Mutating a minibinder against an RlpA-like protein

The target is an RlpA-like protein double-psi beta-barrel domain-containing protein from Microthrix.

Target sequence: MPPPTSALSLAGGIGAAADRPPSADGTNPLEATPMTTPLNIRRAFAAGAVLLLAATGCVSAPRGRTTSRYQAGAASYYTQAGGPVSFPRVRTSNGCAHRTAAPGTLLHLRRGDRTATCVVNDRGPFVGGRIVDLQPQQFRQLGPISAGVLRGIEVRY

Starting binder: QEVRFNAPIGVPELKLPPEEKEKIKEWVKQIAIEYFRENYPGVDLSTVKVSEKGGRIYVTAKLKQ

Structure prediction before any mutation:
Amino acid sequence: MPPPTSALSLAGGIGAAADRPPSADGTNPLEATPMTTPLNIRRAFAAGAVLLLAATGCVSAPRGRTTSRYQAGAASYYTQAGGPVSFPRVRTSNGCAHRTAAPGTLLHLRRGDRTATCVVNDRGPFVGGRIVDLQPQQFRQLGPISAGVLRGIEVRY
Amino acid sequence: QEVRFNAPIGVPELKLPPEEKEKIKEWVKQIAIEYFRENYPGVDLSTVKVSEKGGRIYVTAKLKQ
Repeated sequence: MPPPTSALSLAGGIGAAADRPPSADGTNPLEATPMTTPLNIRRAFAAGAVLLLAATGCVSAPRGRTTSRYQAGAASYYTQAGGPVSFPRVRTSNGCAHRTAAPGTLLHLRRGDRTATCVVNDRGPFVGGRIVDLQPQQFRQLGPISAGVLRGIEVRY
Repeated sequence: QEVRFNAPIGVPELKLPPEEKEKIKEWVKQIAIEYFRENYPGVDLSTVKVSEKGGRIYVTAKLKQ
């Protein structure tokens, strides 16, 4: 089997694919700095812009808004136990894989009435519709391991 | 002297068409390059190599000296 240039079409579409690769996930690794998402404490700066905000409606309660993101889709599982992860400096036994959330981000997972959490220490999954990959102990909090893939997963962070 | 990034393929290799695997490899490579730029100012991006082992894609590059 040839190592097809087309198999590197994401790379081969450096011009075209560059338009959508990591930003299709909403952020690239360098932009994965959580400057916008988890920490909007600077909204308190609203105090400094209070005069202006009061007049402009910026005070219109965006401040009560959590800066969390929301995704809905499927989850599968894998093991991290003792193996490599993308971000080993995130020290946790409760790690999971997510495509774009900053390393160390706490994900809140829900499926129906079931909930779980995990801390992003790995990239992936790279499959459409799958929004997070979990370790077995996290996965079973949301549904049976025998399912292999759980649908109806909601992720907030 | 060498820096490394890795990420899971996330699908059993036996079920993944070669073309789709290459797309994932390229995606991980781009993620790794951005990670290297952010975390290793001395990285020589012309030395980037991509490999696959144990259901994970590895990306390496050398540090300039």

Every structure and outcome here is a computed prediction, with no laboratory measurement behind it.

Round 1. What happens if the binder's first strand takes N to R at position 6 and P to K at position 8? Prediction: The pair is expected to diminish binding sharply. N6 hydrogen-bonds to the backbone of target V85 and, through its own backbone, to S86, while P8 rests against target D122 and R123. The variant cannot be placed reliably, so the starting binder remains the working design.

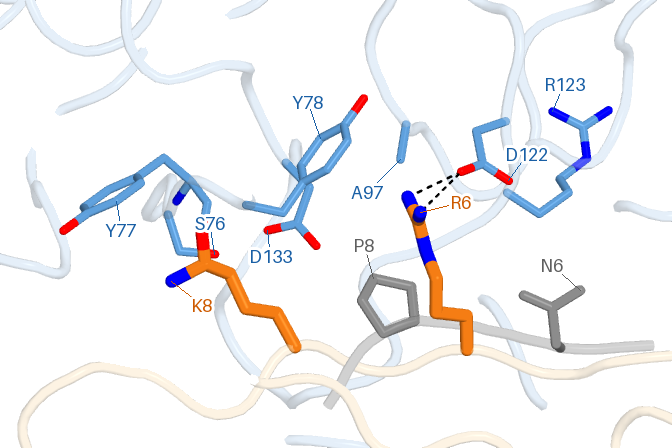
N to R at position 6 and P to K at position 8 near target D122 and R123, with old side chains gray, new ones orange and target residues blue. Throughout, dashed lines are the polar contacts of just the one model drawn; some don't hold up in repeat predictions, and the text doesn't count them.

Round 2. How about P to F at position 18, in the first helix, with R to Y at position 56, in the third strand? Prediction: Together they are predicted to be very harmful. Position 18 has no lasting target contact either way. R56 lies against target P84, hydrogen-bonds to its backbone and forms a salt bridge with D122. In a different pose, Y56 touches G83 through V85 and hydrogen-bonds to D122, but lacks the charge, which may matter.

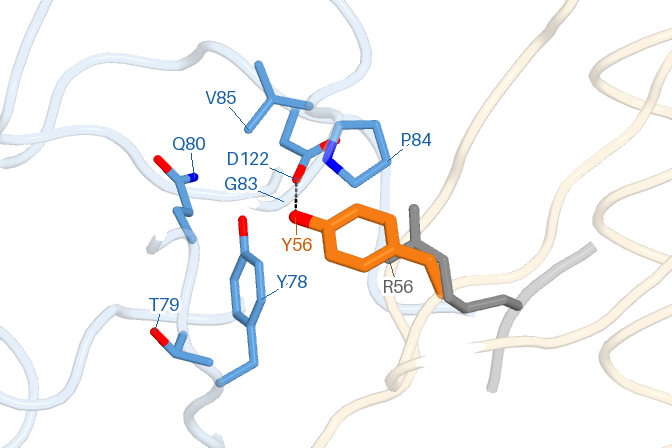
R to Y at position 56, with target P84, V85 and D122.

Round 3. What does Y to M at position 58 do? Prediction: Modelled binding diminishes greatly, and no dependable pose emerges. This third-strand tyrosine only grazes target P84, so its contacts do not explain the loss.

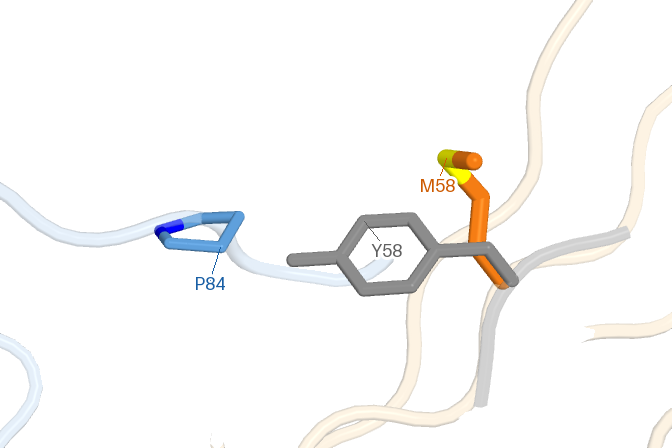
Y to M at position 58, overlaid on the earlier pose by target P84.

Round 4. And N to Y at position 6? Prediction: This mutation is predicted to be severely harmful. The bonds from N6 to target V85 and S86 give way to an uncertain placement, suggesting that a bulky ring fits poorly beside this loop.

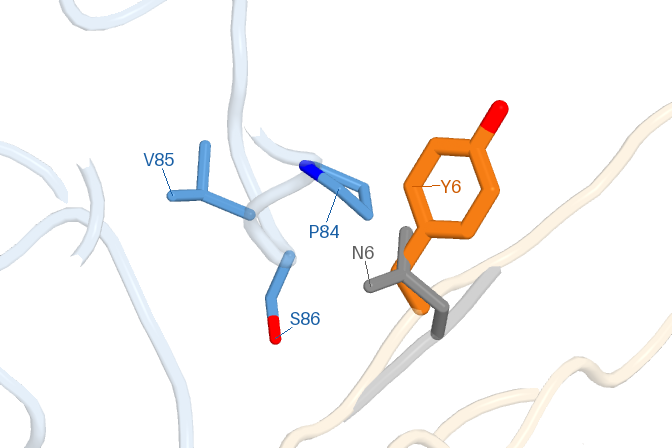
N to Y at position 6, overlaid on the earlier pose by target V85 and S86.

Round 5. What follows from N to F at position 6 with R to F at position 56? Prediction: Binding is predicted to diminish steeply, with no trustworthy pose. Phenylalanine side chains can reproduce neither the hydrogen bonds to target V85 and P84 nor the salt bridge to D122. Either mutation could be responsible.

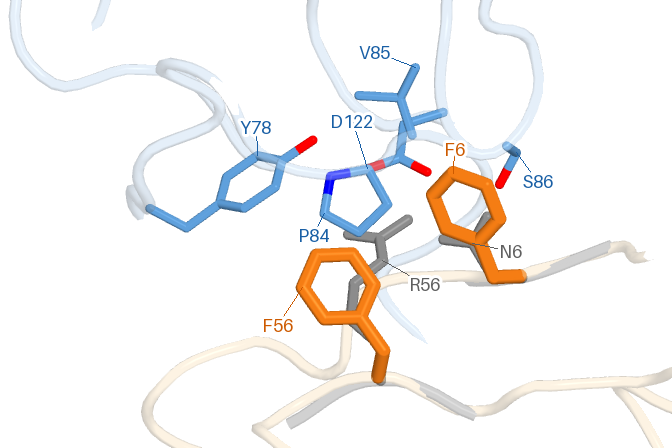
N to F at position 6 and R to F at position 56, overlaid on the earlier pose by target P84 and D122.

Round 6. What comes of F to M at position 5? Prediction: The swap is expected to do great harm. F5, in the first strand, nestles against target S86 and F87, whereas M5 meets F126 in a different pose. A flexible chain apparently cannot stand in for the flat ring.

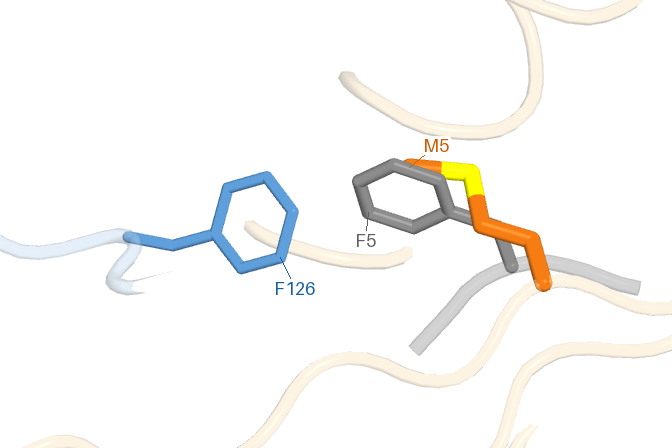
F to M at position 5 near target F126, with the old binder overlaid on the new pose.

Round 7. How does P to V at position 8 fare with E to L at position 22? Prediction: The pair is predicted to diminish binding. V8 trades target D122 and R123 for Y78, and helix position 22 loses its faint touch on target L8. As the pose shifts, binder F5, N6 and V11 gain contacts with target R123, P84 and Y77, respectively. However, the salt bridge from R56 to target D122 breaks, perhaps outweighing those gains.

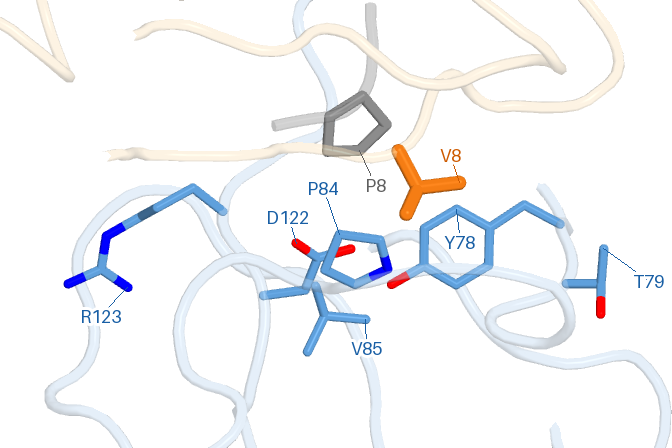
P to V at position 8, with target Y78, D122 and R123.

Round 8. What about W to M at position 27 and V to L at position 28, both in the first helix? Prediction: Computed binding is greatly diminished, and the placement becomes unreliable. Both original residues press on target F126, and W27 also meets R99. Losing the broad ring or crowding its neighbor could spoil that fit.

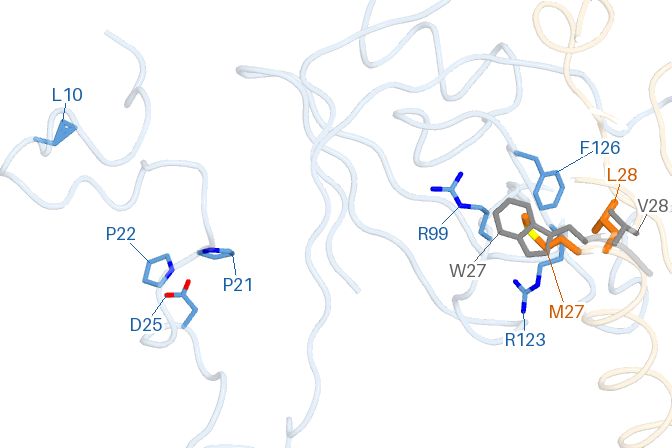
W to M at position 27 and V to L at position 28, with target R99 and F126.

Round 9. Suppose the binder takes F to T at position 5 and W to L at position 27? Prediction: These are predicted to be highly harmful, leaving no credible pose. Smaller side chains replace the rings facing target F87 and F126, plausibly weakening both patches.

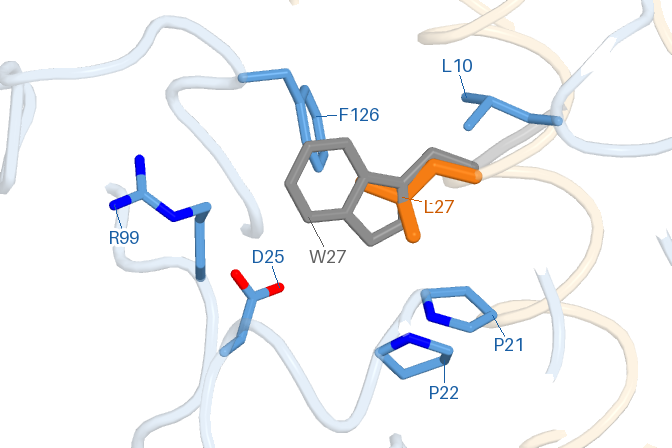
W to L at position 27, overlaid on the earlier pose by target R99 and F126.

Round 10. What is the effect of F to L at position 5? Prediction: It is expected to diminish binding drastically. F5 sits against target S86 and F87, but the leucine variant finds no convincing placement. Hydrophobicity alone seems insufficient here.

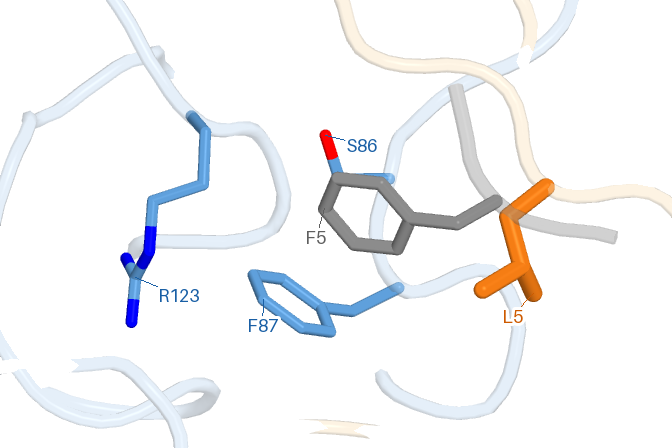
F to L at position 5, overlaid on the earlier pose by target S86 and F87.

Round 11. How do K to I at position 23 and R to Q at position 56 perform? Prediction: Severe harm is predicted, and the pose is uncertain. K23, in the first helix, merely brushes target A7. Neutral glutamine cannot keep the salt bridge to target D122, making it the likelier cause, though it is not tested alone.

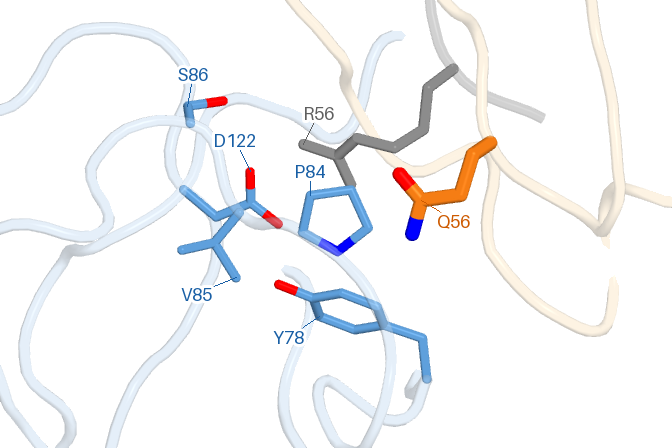
R to Q at position 56, with target P84 and D122.

Round 12. What results from W to K at position 27? Prediction: Lysine is predicted to diminish binding greatly. W27 leans on target R99 and F126, while K27 only skims F126 in another pose. A thin, positive side chain probably suits neither the aromatic ring nor the arginine.

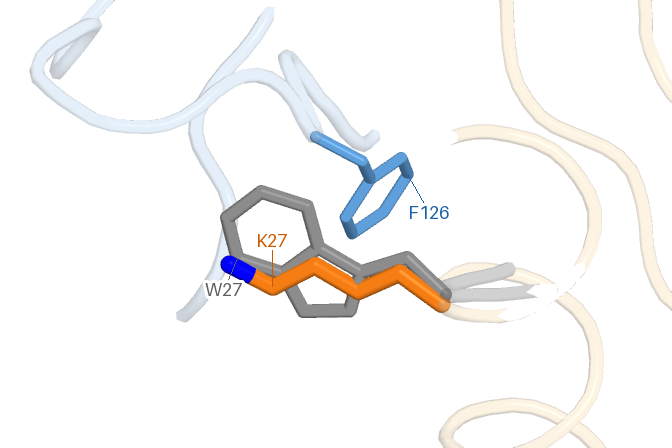
W to K at position 27 near target F126, with the old binder overlaid on the new pose.

Round 13. And F to I at position 5 with I to M at position 31? Prediction: The combination is expected to be very harmful, with no reliable placement. It alters both the ring against target F87 and a helix contact with F126. Earlier results at position 5 suggest that losing the ring could suffice.

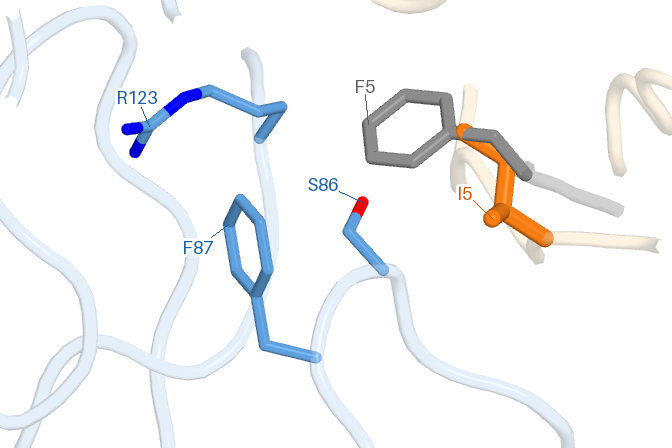
F to I at position 5, overlaid on the earlier pose by target S86 and F87.

Round 14. What do E to Q at position 19 and I to L at position 24 bring to the first helix? Prediction: Modelled binding diminishes sharply, and no firm pose appears. E19 has no persistent target contact, while I24 adjoins target F126. Side-chain shape may matter there, but the contacts offer little explanation for so large a loss.

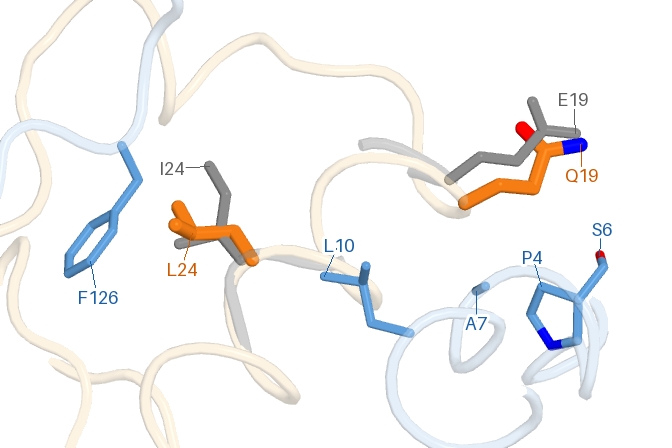
E to Q at position 19 and I to L at position 24, overlaid on the earlier pose with target L10 and F126.

Round 15. What happens with N to S at position 6? Prediction: Serine is predicted to boost binding, and this variant becomes the working design. S6 keeps the backbone hydrogen bond to target S86 but gives up the bond to V85. The pose shifts, with target R123 now meeting binder F5 instead of P8. Since the bulky replacements all fared poorly, a small side chain may let the strand settle better.

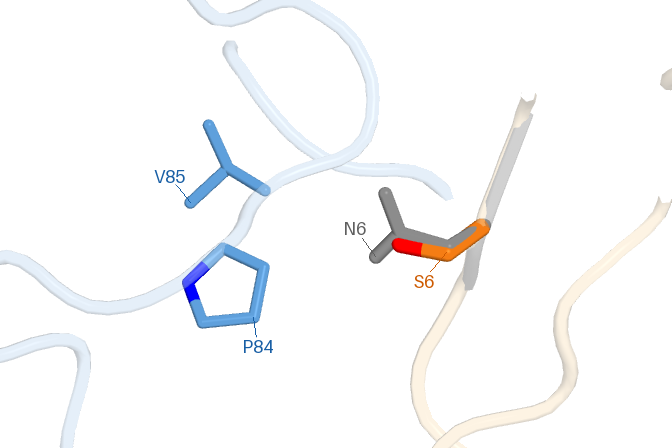
N to S at position 6 near target P84 and V85, with the old binder overlaid on the new pose.

Round 16. With S6 in place, how does F to L at position 5 fare? Prediction: It is again predicted to be very harmful. F5 spans target S86, F87 and R123, whereas L5 retains only F87 in a different pose. The ring's breadth appears important.

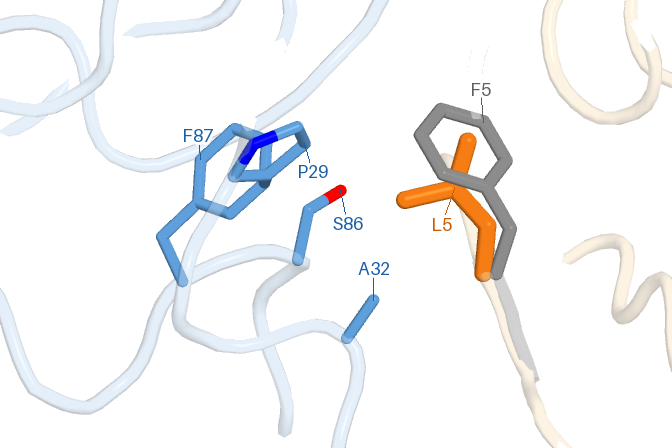
F to L at position 5 near target S86 and F87, with the old binder overlaid on the new pose.

Round 17. What about P to N at position 8 with L to K at position 14? Prediction: The pair is predicted to be helpful, and both join S6 in the working design. In a new pose, N8 leaves target D122, lies against Y78, bonds backbone to backbone with R123 and hydrogen-bonds to D133. Unlike proline, asparagine offers a backbone NH and a polar side chain. Loop position 14 makes no sustained target contact before or after, so N8 is the likelier contributor, though this is not isolated.

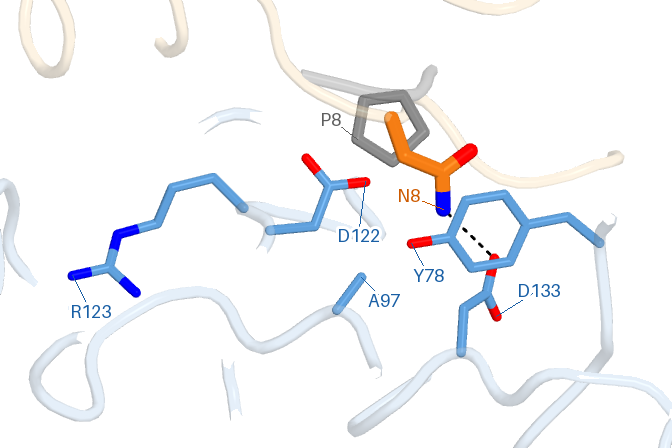
P to N at position 8 near target Y78, R123 and D133, with the old binder overlaid on the new pose.

Round 18. What follows from N to K at position 8 and E to Q at position 13? Prediction: They are expected to diminish binding, so neither is kept. K8 retains target Y78 and the R123 backbone bond, but touches D133 without hydrogen-bonding. In the binder's loop, Q13 stays against target V149 yet loses the salt bridge to R151. The pose shifts, and Y58 leaves target P84. Either lost polar bond could account for the decline.

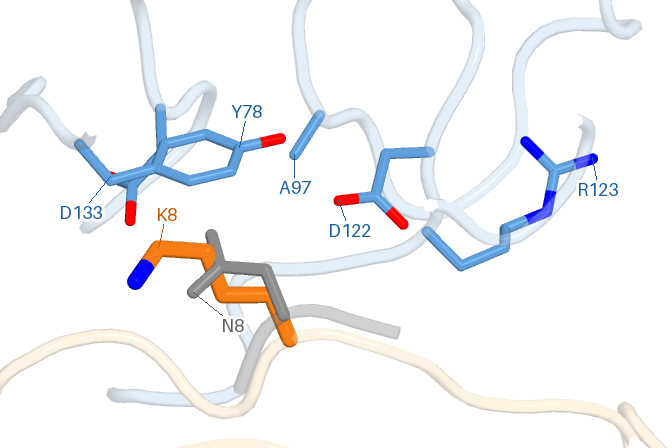
N to K at position 8, with target Y78, R123 and D133.

The best design comes from round 17 and carries S6, N8 and K14. It is predicted to bind far better than the starting binder, with a confidently modelled interface.

Final binder: QEVRFSANIGVPEKKLPPEEKEKIKEWVKQIAIEYFRENYPGVDLSTVKVSEKGGRIYVTAKLKQ

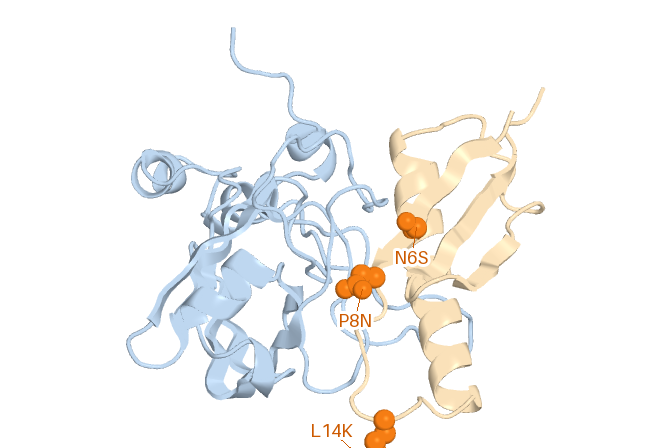
The final complex, with the target pale blue, the binder pale orange and mutated side chains as orange spheres.

What does this target want from a binder? The predictions favor an aromatic ring at binder position 5, against target S86, F87 and R123, and a small residue at position 6. They favor asparagine at position 8, bonding to target R123 and D133, followed by a loop whose I9 and V11 use their backbones to bond to target F126 and R130.

On the binder's helix, they favor hydrophobic I24, W27, V28 and I31 around target F126, with W27 also reaching target R99 and D19 through P22. Binder Y58 is worth keeping beside target P84. Binder R56 and E13 complement the charges of target D122 and R151, though neither is mutated alone. The predictions argue against losing the rings at positions 5, 27 and 58, adding bulk at position 6, or neutralizing those salt bridges.